# Side-chain replacements in an antibody Fv modelled against dephospho-CoA kinase

The target is the GTP-dependent dephospho-CoA kinase of Pyrobaculum arsenaticum: MTCYKLSRRRDLFAFPYPLTVWRDPPRSVEVVRDFVESYDIRHIYTVGDVVTRNFLEYGLAPTSVAVDEKTRRGIKVEGLGLYKRVIRVNNPPGYITEEAWAAVEEAVEGGVLIKVDGEEDMLSLAFIKLAPPRSVVAYGHYLGALVAIPVDWYRDSILRLFNYLEQCQQKA

The starting binder is an antibody Fv: VH: EVQLLESGGDLVQPGGSLRLSCAASGFTFSSYAMSWVRQAPGKGLEWVSAISGSGGPTYYADSVKGRFTISRDNSQNTLYLQMNSLRVEDTAVYICAKDWYGFYGYFDYWGQGTLVTVSS VL: DIQMTQSPSSLSASVGDRVTITCRASQGIRSWLAWFQQKPGKAPKSLIYAASKLEDKVPTQFSGSGSGTDFTLTISSLQPEDFATYYCQQYMDYPITFGGGTKVEIK

Predicted complex (target, then binder):
């Protein structure tokens, strides 16, 4: 049973973990591209509409993506149309639901667009836990930076955030 | 719709040079690594070279290293292969291949290929 | 370099037969293996990625299995259009390498 909800220390989830890039696109994407190419990163996962759009637009196609599309008008369809597997999940704010967790388990193998009804931001933790070696998980920081987590270097450190989550029961 | 259209294959003599082109459409070209794969008549597939979406890192099979140069022009959505010091064993259909994601190594779309014949 | 050994190199079969083609990697590649179909004079066509996932619009008689070093492509009931050469390909590391191919012929 894999379901989590945020319990305490919300401030730690907002910390700008390495690598945090304080540049506007396209420069922010170029920094991640340089890293990806220099360190033989094979898998890129993006969480959030803006990050996903920027990566697709500025030439760094993610392996799989998670978006909520609530505030976007769907004008990014041409980039998202290349993801051959679309999975829709419900994920309330502050949760990683069982169905969202299962969707990420599939998405780490590639080619998946996860469409989230709710908030997708907590799915970044699921990606960080489940991603294979040579992966980067990228998401937006609320202050406008791009956060890009190379899991080979930082997975264990970031996963300590699970100490501040509670397990939940969900009817499947 | 993703399309890859190769051109530039020809008959050349050993020691000669040839430049192949691959026109890409239907996707954001600069987002994806590209590869050349070749197939000698009656033989299997052999990967030749790859280039990152940005055009920075390049990779070559040992059989072509130092003789072939892969490049791309992202403003024209075109992939190139410059082939120098051609040998008879370079005779093949050269096929342009799109990487599935960035620099992943799986090719989801292939061109029809262009024939290069190296003979006296 | 990761070497891919594909067997058999050729086989003869009749329409309706079950066909099994194997591919072995020289080291573990997890599930990062693809299968391609190629007919004479045509571009390769992607059939399967991630060892077992069918590409879009690929007929369901095709299936893939395996992980690690040993992989199998199965055609559950051979159709007339399935006579072709089949290749496996690893995408774990560069250089990208292919199996030697399996030619499936009418008998």
């Amino acid at each position: 049973m894999t379901c989590y909800k945020l319990s305490r220390r919300r401030d730690l989830f907002a910390f700008p973990y390495p690598l945090t890039v304080w540049r506007d696109p396209p420069r922010s994407v170029e920094v991640v591209r340089d890293f990806v190419e220099s360190y033989d990163i094979r898998h890129i996962y993006t969480v959030g509409d803006v990050v996903t759009r920027n990566f697709l637009e500025y030439g760094l196609a993610p392996t799989s993506v998670a978006v909520d599309e609530k505030t976007r008008r769907g004008i990014k369809v041409e980039g998202l149309g290349l993801y051959k597997r679309v999975i829709r999940v419900n994920n309330p704010p502050g949760y990683i639901t069982e169905e969202a967790w299962a969707a990420v388990e599939e998405a780490v193998e590639g080619g998946v667009l996860i469409k989230v009804d709710g908030e997708e931001d907590m799915l970044s933790l699921a990606f960080i836990k489940l991603a294979p070696p040579r992966s980067v998980v990228a998401y937006g920081h609320y202050l406008g930076a791009l956060v890009a987590i190379p899991v080979d270097w930082y997975r264990d450190s970031i996963l300590r955030l699970f100490n501040y989550l509670e397990q939940c029961q969900q009817k499947a | 719709e993703v399309q890859l259209l190769e051109s530039g294959g020809d008959l050349v003599q050993p020691g000669g040079s040839l430049r192949l082109s691959c026109a890409a459409s239907g996707f954001t070209f600069s987002s994806y690594a590209m590869s050349w794969v070749r197939q000698a008549p009656g033989k299997g597939l052999e990967w030749v070279s790859a280039i990152s979406g940005s055009g920075g890192p390049t990779y070559y099979a040992d059989s072509v290293k130092g003789r072939f140069t892969i490049s791309r022009d992202n403003s024209q959505n075109t992939l190139y292969l410059q082939m120098n010091s051609l040998r008879v064993e370079d005779t093949a259909v050269y096929i342009c291949a799109k990487d599935w994601y960035g620099f992943y190594g799986y090719f989801d779309y292939w061109g029809q290929g262009t024939l290069v014949t190296v003979s006296s | 370099d990761i070497q891919m050994t594909q067997s058999p190199s050729s086989l003869s079969a009749s329409v309706g037969d079950r066909v099994t083609i194997t591919c072995r990697a020289s080291q573990g590649i997890r599930s990062w293996l693809a299968w391609f179909q190629q007919k004479p004079g045509k571009a390769p066509k992607s059939l399967i990625y991630a060892a077992s996932k069918l590409e879009d619009k690929v007929p369901t008689q095709f299936s893939g299995s395996g992980s690690g070093t040993d992989f199998t492509l199965t055609i559950s009931s051979l159709q007339p259009e399935d006579f072709a050469t089949y290749y496996c390909q690893q995408y774990m590391d560069y250089p990208i390498t292919f199996g030697g191919g399996t030619k499936v012929e009418i008998k």

Residues are numbered sequentially along each chain, not by an antibody convention. Structures and outcomes alike are computed, not measured: each change in binding reflects how a model rates that variant's interface.

The site centers on a short target strand, His43 and Ile44, and the loops containing Asp40 to Arg42 and Gly59 to Thr63. The third hypervariable loop of the heavy chain, CDR-H3, lies across this region, with CDR-H1 beside it at target Ala61. CDR-H2 meets a target helix bearing Arg33 and Glu37, while the light chain faces target Arg42, Glu109 and the loop from Pro132 to Arg134.

## Round 1: heavy G102H

With heavy G102H, in CDR-H3, the modelled interface improves greatly over the start. Glycine has no side chain and only grazes target Ala61. Histidine reaches target Val36 and Ile44 and hydrogen-bonds to the backbone of Ile41. Its ring offers a flat face to aliphatic groups and a polar edge to the main chain, which probably suits this mixed surface. Light Met92 loses a backbone hydrogen bond to target Arg134, but the variant becomes the working design.

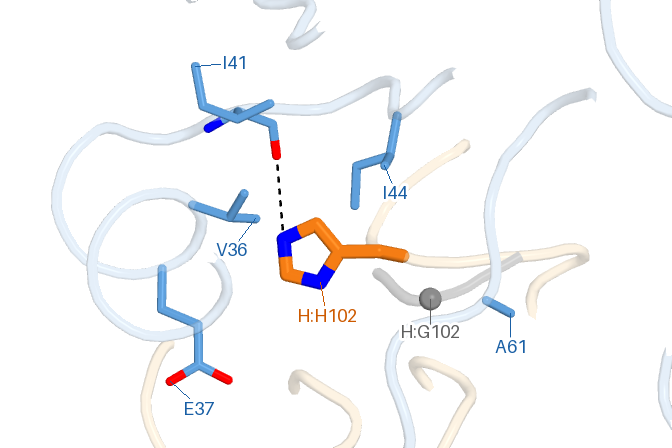
Heavy G102H, with the old side chain in gray, the new one in orange, and target Val36, Glu37, Ile41, Ile44 and Ala61 in blue. Only one of the repeated predictions is pictured each time, with dashes for its possible hydrogen bonds; a bond that most other predictions lack is treated as absent in the text.

## Round 2: light D93Y

The CDR-L3 replacement D93Y is predicted to destabilize the complex severely. Light Asp93 forms salt bridges with target Arg42 and Arg134, placing a negative charge between basic loops. Tyrosine cannot supply that charge, which is the likely reason for the loss. Its own position is too uncertain for contacts to be assigned, and Asp93 stays.

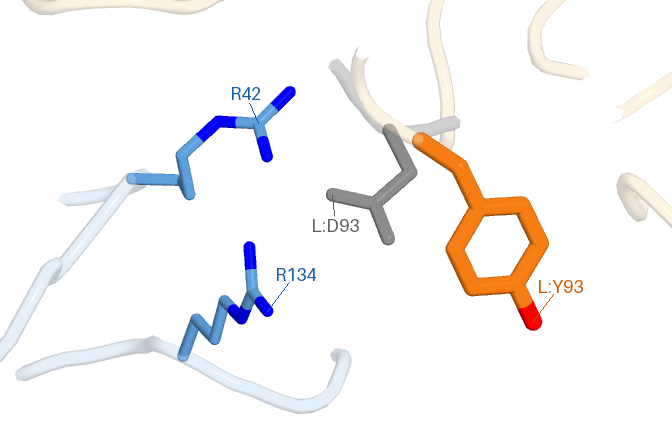
Light D93Y beside target Arg42 and Arg134.

## Round 3: heavy S54H

Heavy S54H, in CDR-H2, is computed to be probably unfavorable. Serine hydrogen-bonds to Glu37 on the target helix. Histidine instead bonds to target Arg33 and rests against that residue and Gly59, while heavy Tyr104 gains contact with target Gly110. These additions may not repay the loss of a small hydroxyl donor paired with a carboxylate. The working design keeps serine.

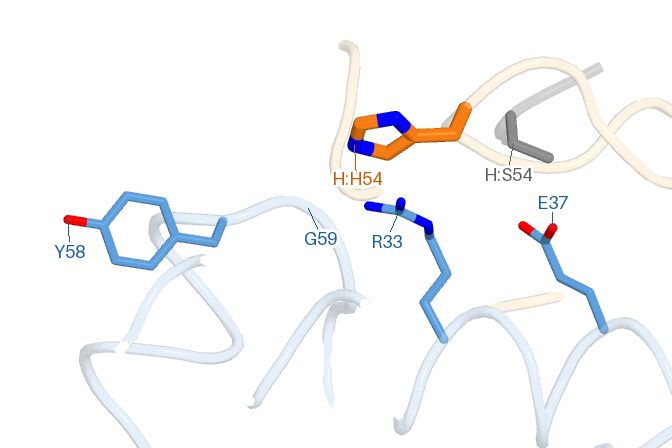
Heavy S54H among target Arg33, Glu37, Tyr58 and Gly59.

## Round 4: heavy P57K

Farther along CDR-H2, P57K is expected to enhance affinity substantially. Proline lies against target Glu37. Lysine preserves that contact and adds a salt bridge to target Asp40, and elsewhere heavy Tyr104 comes to touch target Glu109. A long, flexible cation plausibly complements this acidic patch better than a small nonpolar ring does. Lys57 is carried forward with His102.

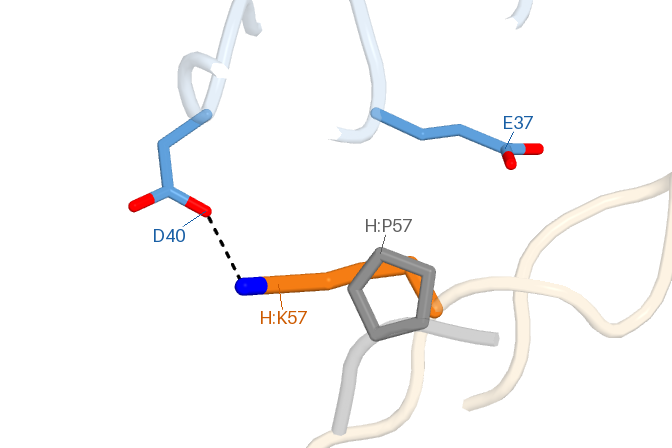
Heavy P57K near target Glu37 and Asp40.

## Round 5: light M92S

Light M92S leaves the modelled interface essentially unchanged. This CDR-L3 position hydrogen-bonds to target Arg42 through its backbone, which serine does as readily as methionine. That may explain why shortening the side chain is tolerated. Heavy Tyr32 loses contact with target Leu82, and light Trp32 with target His43, at no evident cost. The replacement is not adopted.

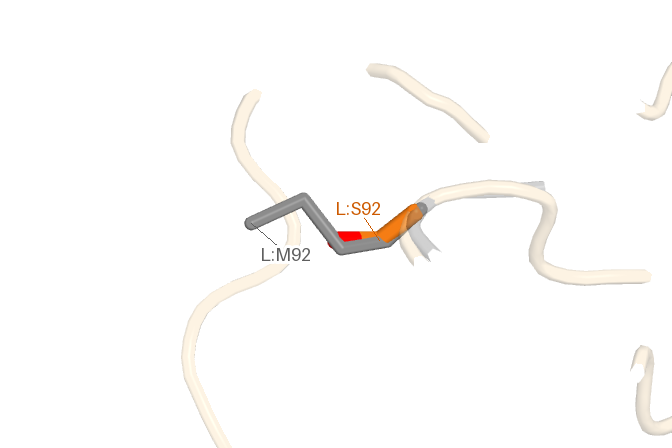
Light M92S, with no target residue near enough to be shown.

## Round 6: heavy S31Q

The CDR-H1 replacement S31Q is computed to be neutral. Both serine and glutamine hydrogen-bond to the backbone of target Leu56 and pair, main chain to main chain, with Ala61. Packing shifts from target Gly59 to Leu56 and Ala61. Heavy His102 gains contact with target Arg42, while light Trp32 parts from target His43. The preserved hydrogen bonds seem to matter more than side-chain length, and Ser31 remains.

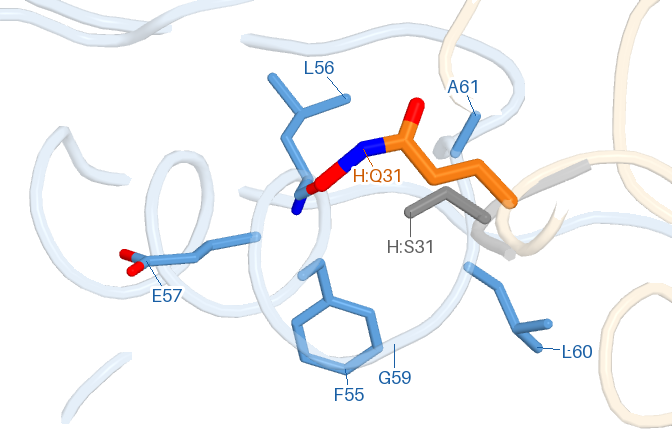
Heavy S31Q alongside target Leu56, Gly59, Ala61 and their neighbors.

## Round 7: heavy S54L

The modelled interface deteriorates with heavy S54L. Leucine keeps serine's contact with target Arg33 and adds Gly59, but it cannot hydrogen-bond to Glu37. The salt bridge from heavy Lys57 to target Asp40 also disappears. Heavy His102 trades its bond to target Ile41 for a backbone bond to Ala61 and contact with Glu37.

Histidine and leucine are both larger than serine, and both give up its bond to Glu37, suggesting that this position prefers a small donor. Ser54 is retained.

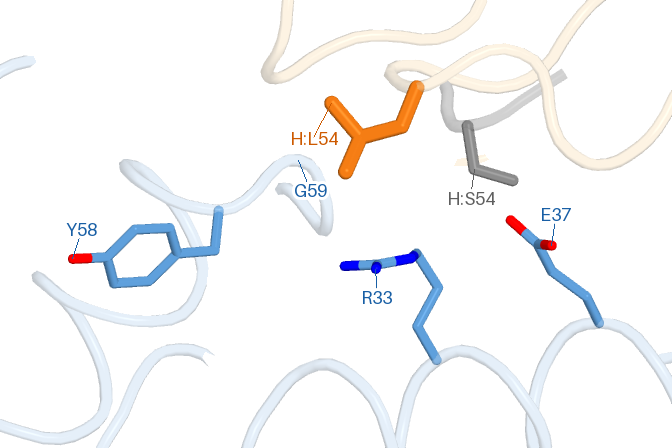
Heavy S54L with target Arg33, Glu37, Tyr58 and Gly59.

## Round 8: light M92E

Light M92E is predicted to stabilize the complex slightly. Glutamate keeps the backbone hydrogen bond to target Arg42 and makes no new direct contact in this round. The gains appear at target Glu109, which now touches light Trp32 and forms a salt bridge with light Lys53. Extra negative charge on a loop facing target Arg42 and Arg134 may help, an inference consistent with the neutral result for uncharged serine. Glu92 enters the working design.

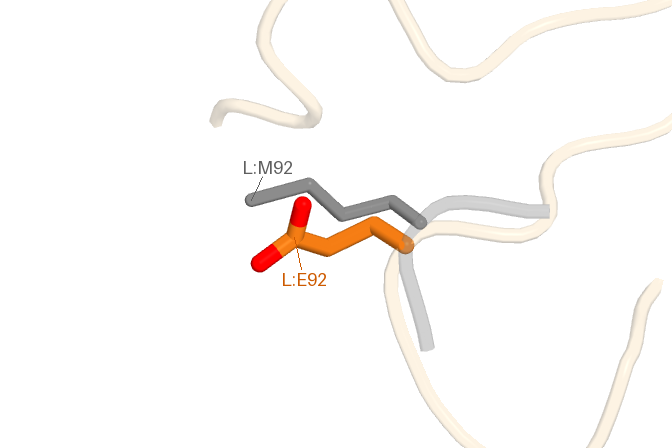
Light M92E, shown without target residues because none lies close enough.

## Round 9: light W32H

In CDR-L1, W32H is expected to leave affinity about the same. Tryptophan lies against target His43, Glu109 and Pro132, whereas the smaller histidine has no consistent partner. Salt bridges from light Lys53 to target Glu109 and from light Asp93 to target Arg42 are lost, and light Arg30 approaches the like-charged target Arg134.

New hydrogen bonds, from heavy Tyr101 to the backbone of target Gly111 and from heavy Tyr109 to target Lys84, may compensate, although the contacts do not fully explain the tolerance. Trp32 is kept.

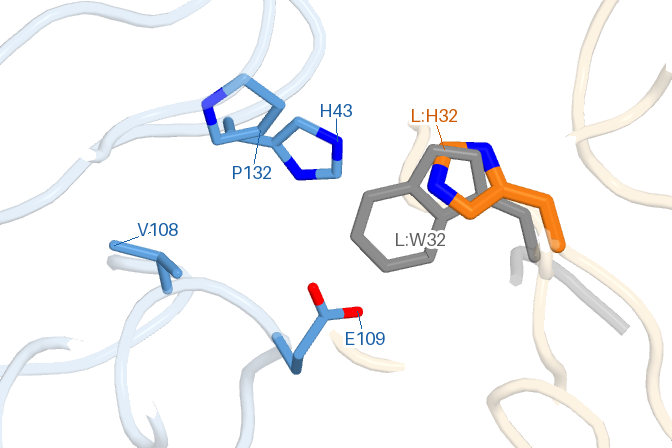
Light W32H facing target His43, Val108, Glu109 and Pro132.

## Round 10: heavy Y101N

Heavy Y101N, in CDR-H3, is computed to be unfavorable. Tyrosine spans target Ala61, Pro62, Thr63, Tyr83 and Gly111. Asparagine stays against Ala61 to Thr63 but no longer reaches the others. Heavy His102 exchanges its bond to target Ile41 for a backbone bond to Ala61, and the backbone of light Glu92 gains a bond to target Arg134. The likely cost is placing a polar amide against the loop with no hydrogen bond to the target, while nothing takes over the ring's lost contacts. The working design is unchanged.

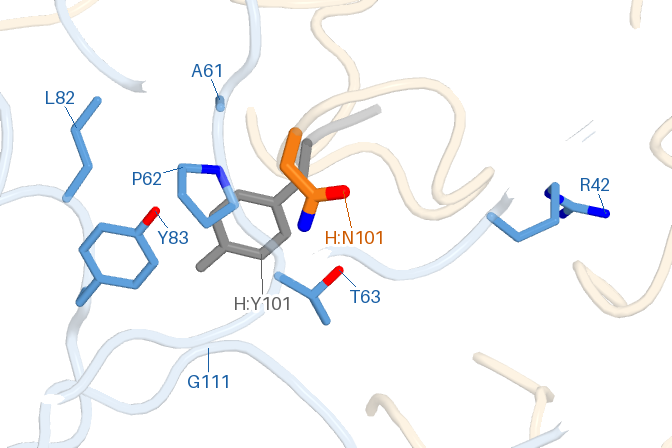
Heavy Y101N with target residues including Ala61, Pro62, Thr63, Tyr83 and Gly111.

## Round 11: heavy Y101F

Heavy Y101F is predicted neither to stabilize nor to destabilize the complex appreciably. Phenylalanine covers the same target residues as tyrosine, which suggests that the hydroxyl contributes little. Neighboring heavy Trp100 gains a hydrogen bond to the backbone of target Leu82 and contact with Lys84, and heavy Tyr104 meets target Gly110, without clear benefit. The replacement is not carried forward.

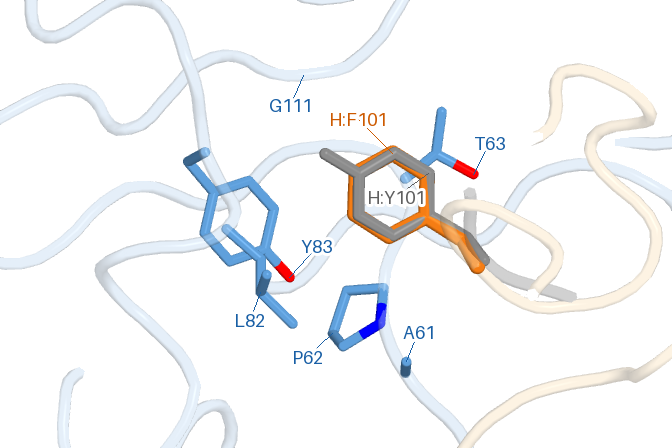
Heavy Y101F against target Ala61, Pro62, Thr63, Leu82, Tyr83 and Gly111.

## Round 12: heavy Y101S

The modelled interface improves with heavy Y101S. Of tyrosine's partners, serine keeps only target Ala61. Heavy Trp100, however, now settles against target Leu82 and Tyr83 and hydrogen-bonds to the backbone of Thr63. It lets go of target Gly110, and heavy Tyr32 loses contact with target Leu82.

A very small residue appears to make room for the adjacent indole. On this reading, tyrosine and phenylalanine cover the surface themselves, serine lets tryptophan cover it, and asparagine does neither. Ser101 joins the working design.

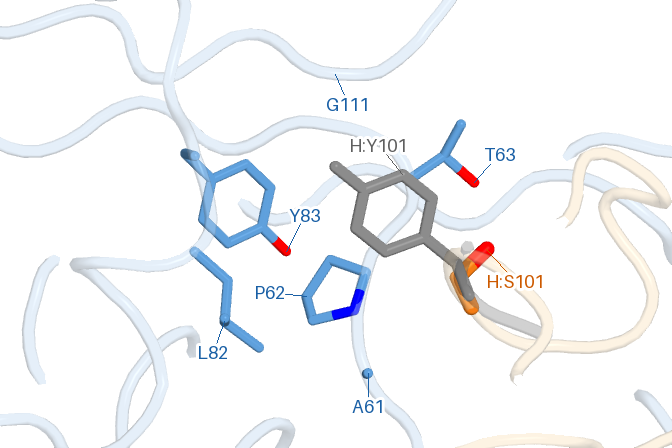
Heavy Y101S near target Ala61, Pro62, Thr63, Leu82, Tyr83 and Gly111.

## Round 13: light K53H

No appreciable change in affinity is expected from K53H in CDR-L2. Light Lys53 forms salt bridges with Glu106 and Glu109 on a target helix. Histidine, usually uncharged, gives these up but stays against Glu109, hydrogen-bonds to it and touches target Arg85. Light Tyr49 adds hydrogen bonds to target Arg85 and the backbone of Gly110. One set of polar interactions seems to offset the other, and Lys53 stays.

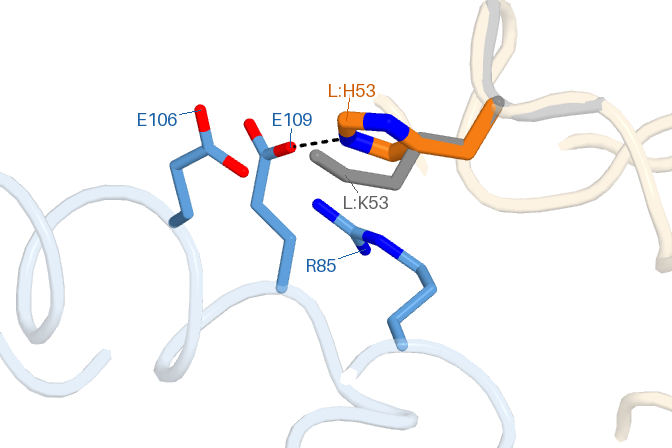
Light K53H beside target Arg85, Glu106 and Glu109.

## Round 14: heavy H102Y

Heavy H102Y is computed to be about as favorable as the working design. Histidine at this stage lies against target Val36, Glu37, Ile44 and Leu60. Tyrosine gives up Ile44, extends to Arg33 and Gly59, and hydrogen-bonds to Glu37 and, through its backbone, to Ala61.

Heavy Lys57 regains its salt bridge to target Asp40, but it and heavy Ser52 lose packing against Glu37, and heavy Trp100 loses its bond to target Thr63. Either ring apparently fills the space adequately, so His102 remains.

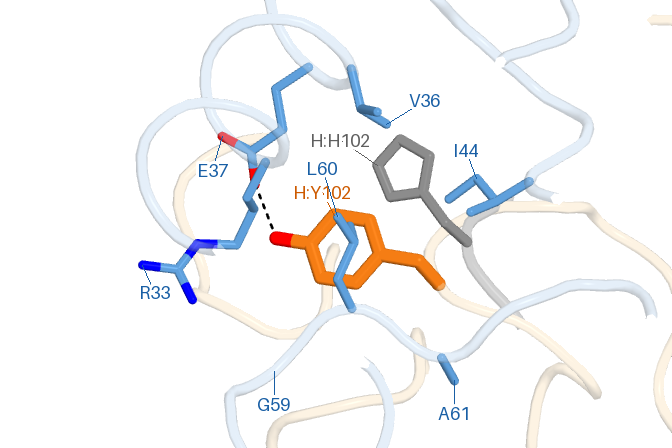
Heavy H102Y among target Arg33, Val36, Glu37, Ile44 and Gly59 to Ala61.

## The resulting design

The best design combines heavy P57K/Y101S/G102H with light M92E, and its modelled interface is far better than that of the start.

Its sequence is: VH: EVQLLESGGDLVQPGGSLRLSCAASGFTFSSYAMSWVRQAPGKGLEWVSAISGSGGKTYYADSVKGRFTISRDNSQNTLYLQMNSLRVEDTAVYICAKDWSHFYGYFDYWGQGTLVTVSS VL: DIQMTQSPSSLSASVGDRVTITCRASQGIRSWLAWFQQKPGKAPKSLIYAASKLEDKVPTQFSGSGSGTDFTLTISSLQPEDFATYYCQQYEDYPITFGGGTKVEIK

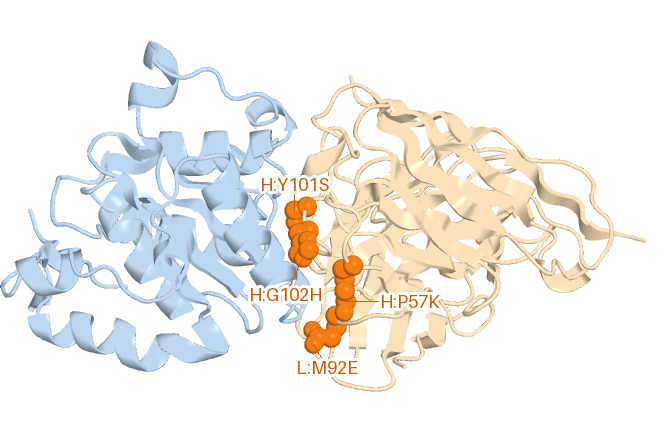
The whole final complex, with the target in pale blue, the binder in pale orange and the side chains that differ from the start as orange spheres.

## What this target wants from a binder

At the center of the site, the predictions favor a ring, histidine or tyrosine, at heavy position 102, against target Val36, Glu37 and Leu60. They favor serine at heavy 101 beside Trp100, which then covers target Thr63, Leu82 and Tyr83. Target Arg42 is held by the backbones of heavy Phe103 and Tyr104 and light Tyr91 and Glu92.

Around this center, they favor complementary polar groups. Light Asp93 pairs with target Arg42 and Arg134. Glutamate at light 92 adds a slight predicted benefit, and in the final model it also forms a salt bridge with Arg134. The acidic patch at target Glu37 and Asp40 suits a small hydroxyl at heavy 54 and lysine at heavy 57, although the final model shows heavy Tyr59 bonding to Asp40 and no salt bridge from the lysine.

Heavy 31 tolerates glutamine, and light 32 and 53 tolerate histidine, without predicted gain. The predictions argue against leaving glycine at heavy 102, exchanging the charge at light 93 for an aromatic ring, placing asparagine at heavy 101, and putting leucine, or probably histidine, at heavy 54.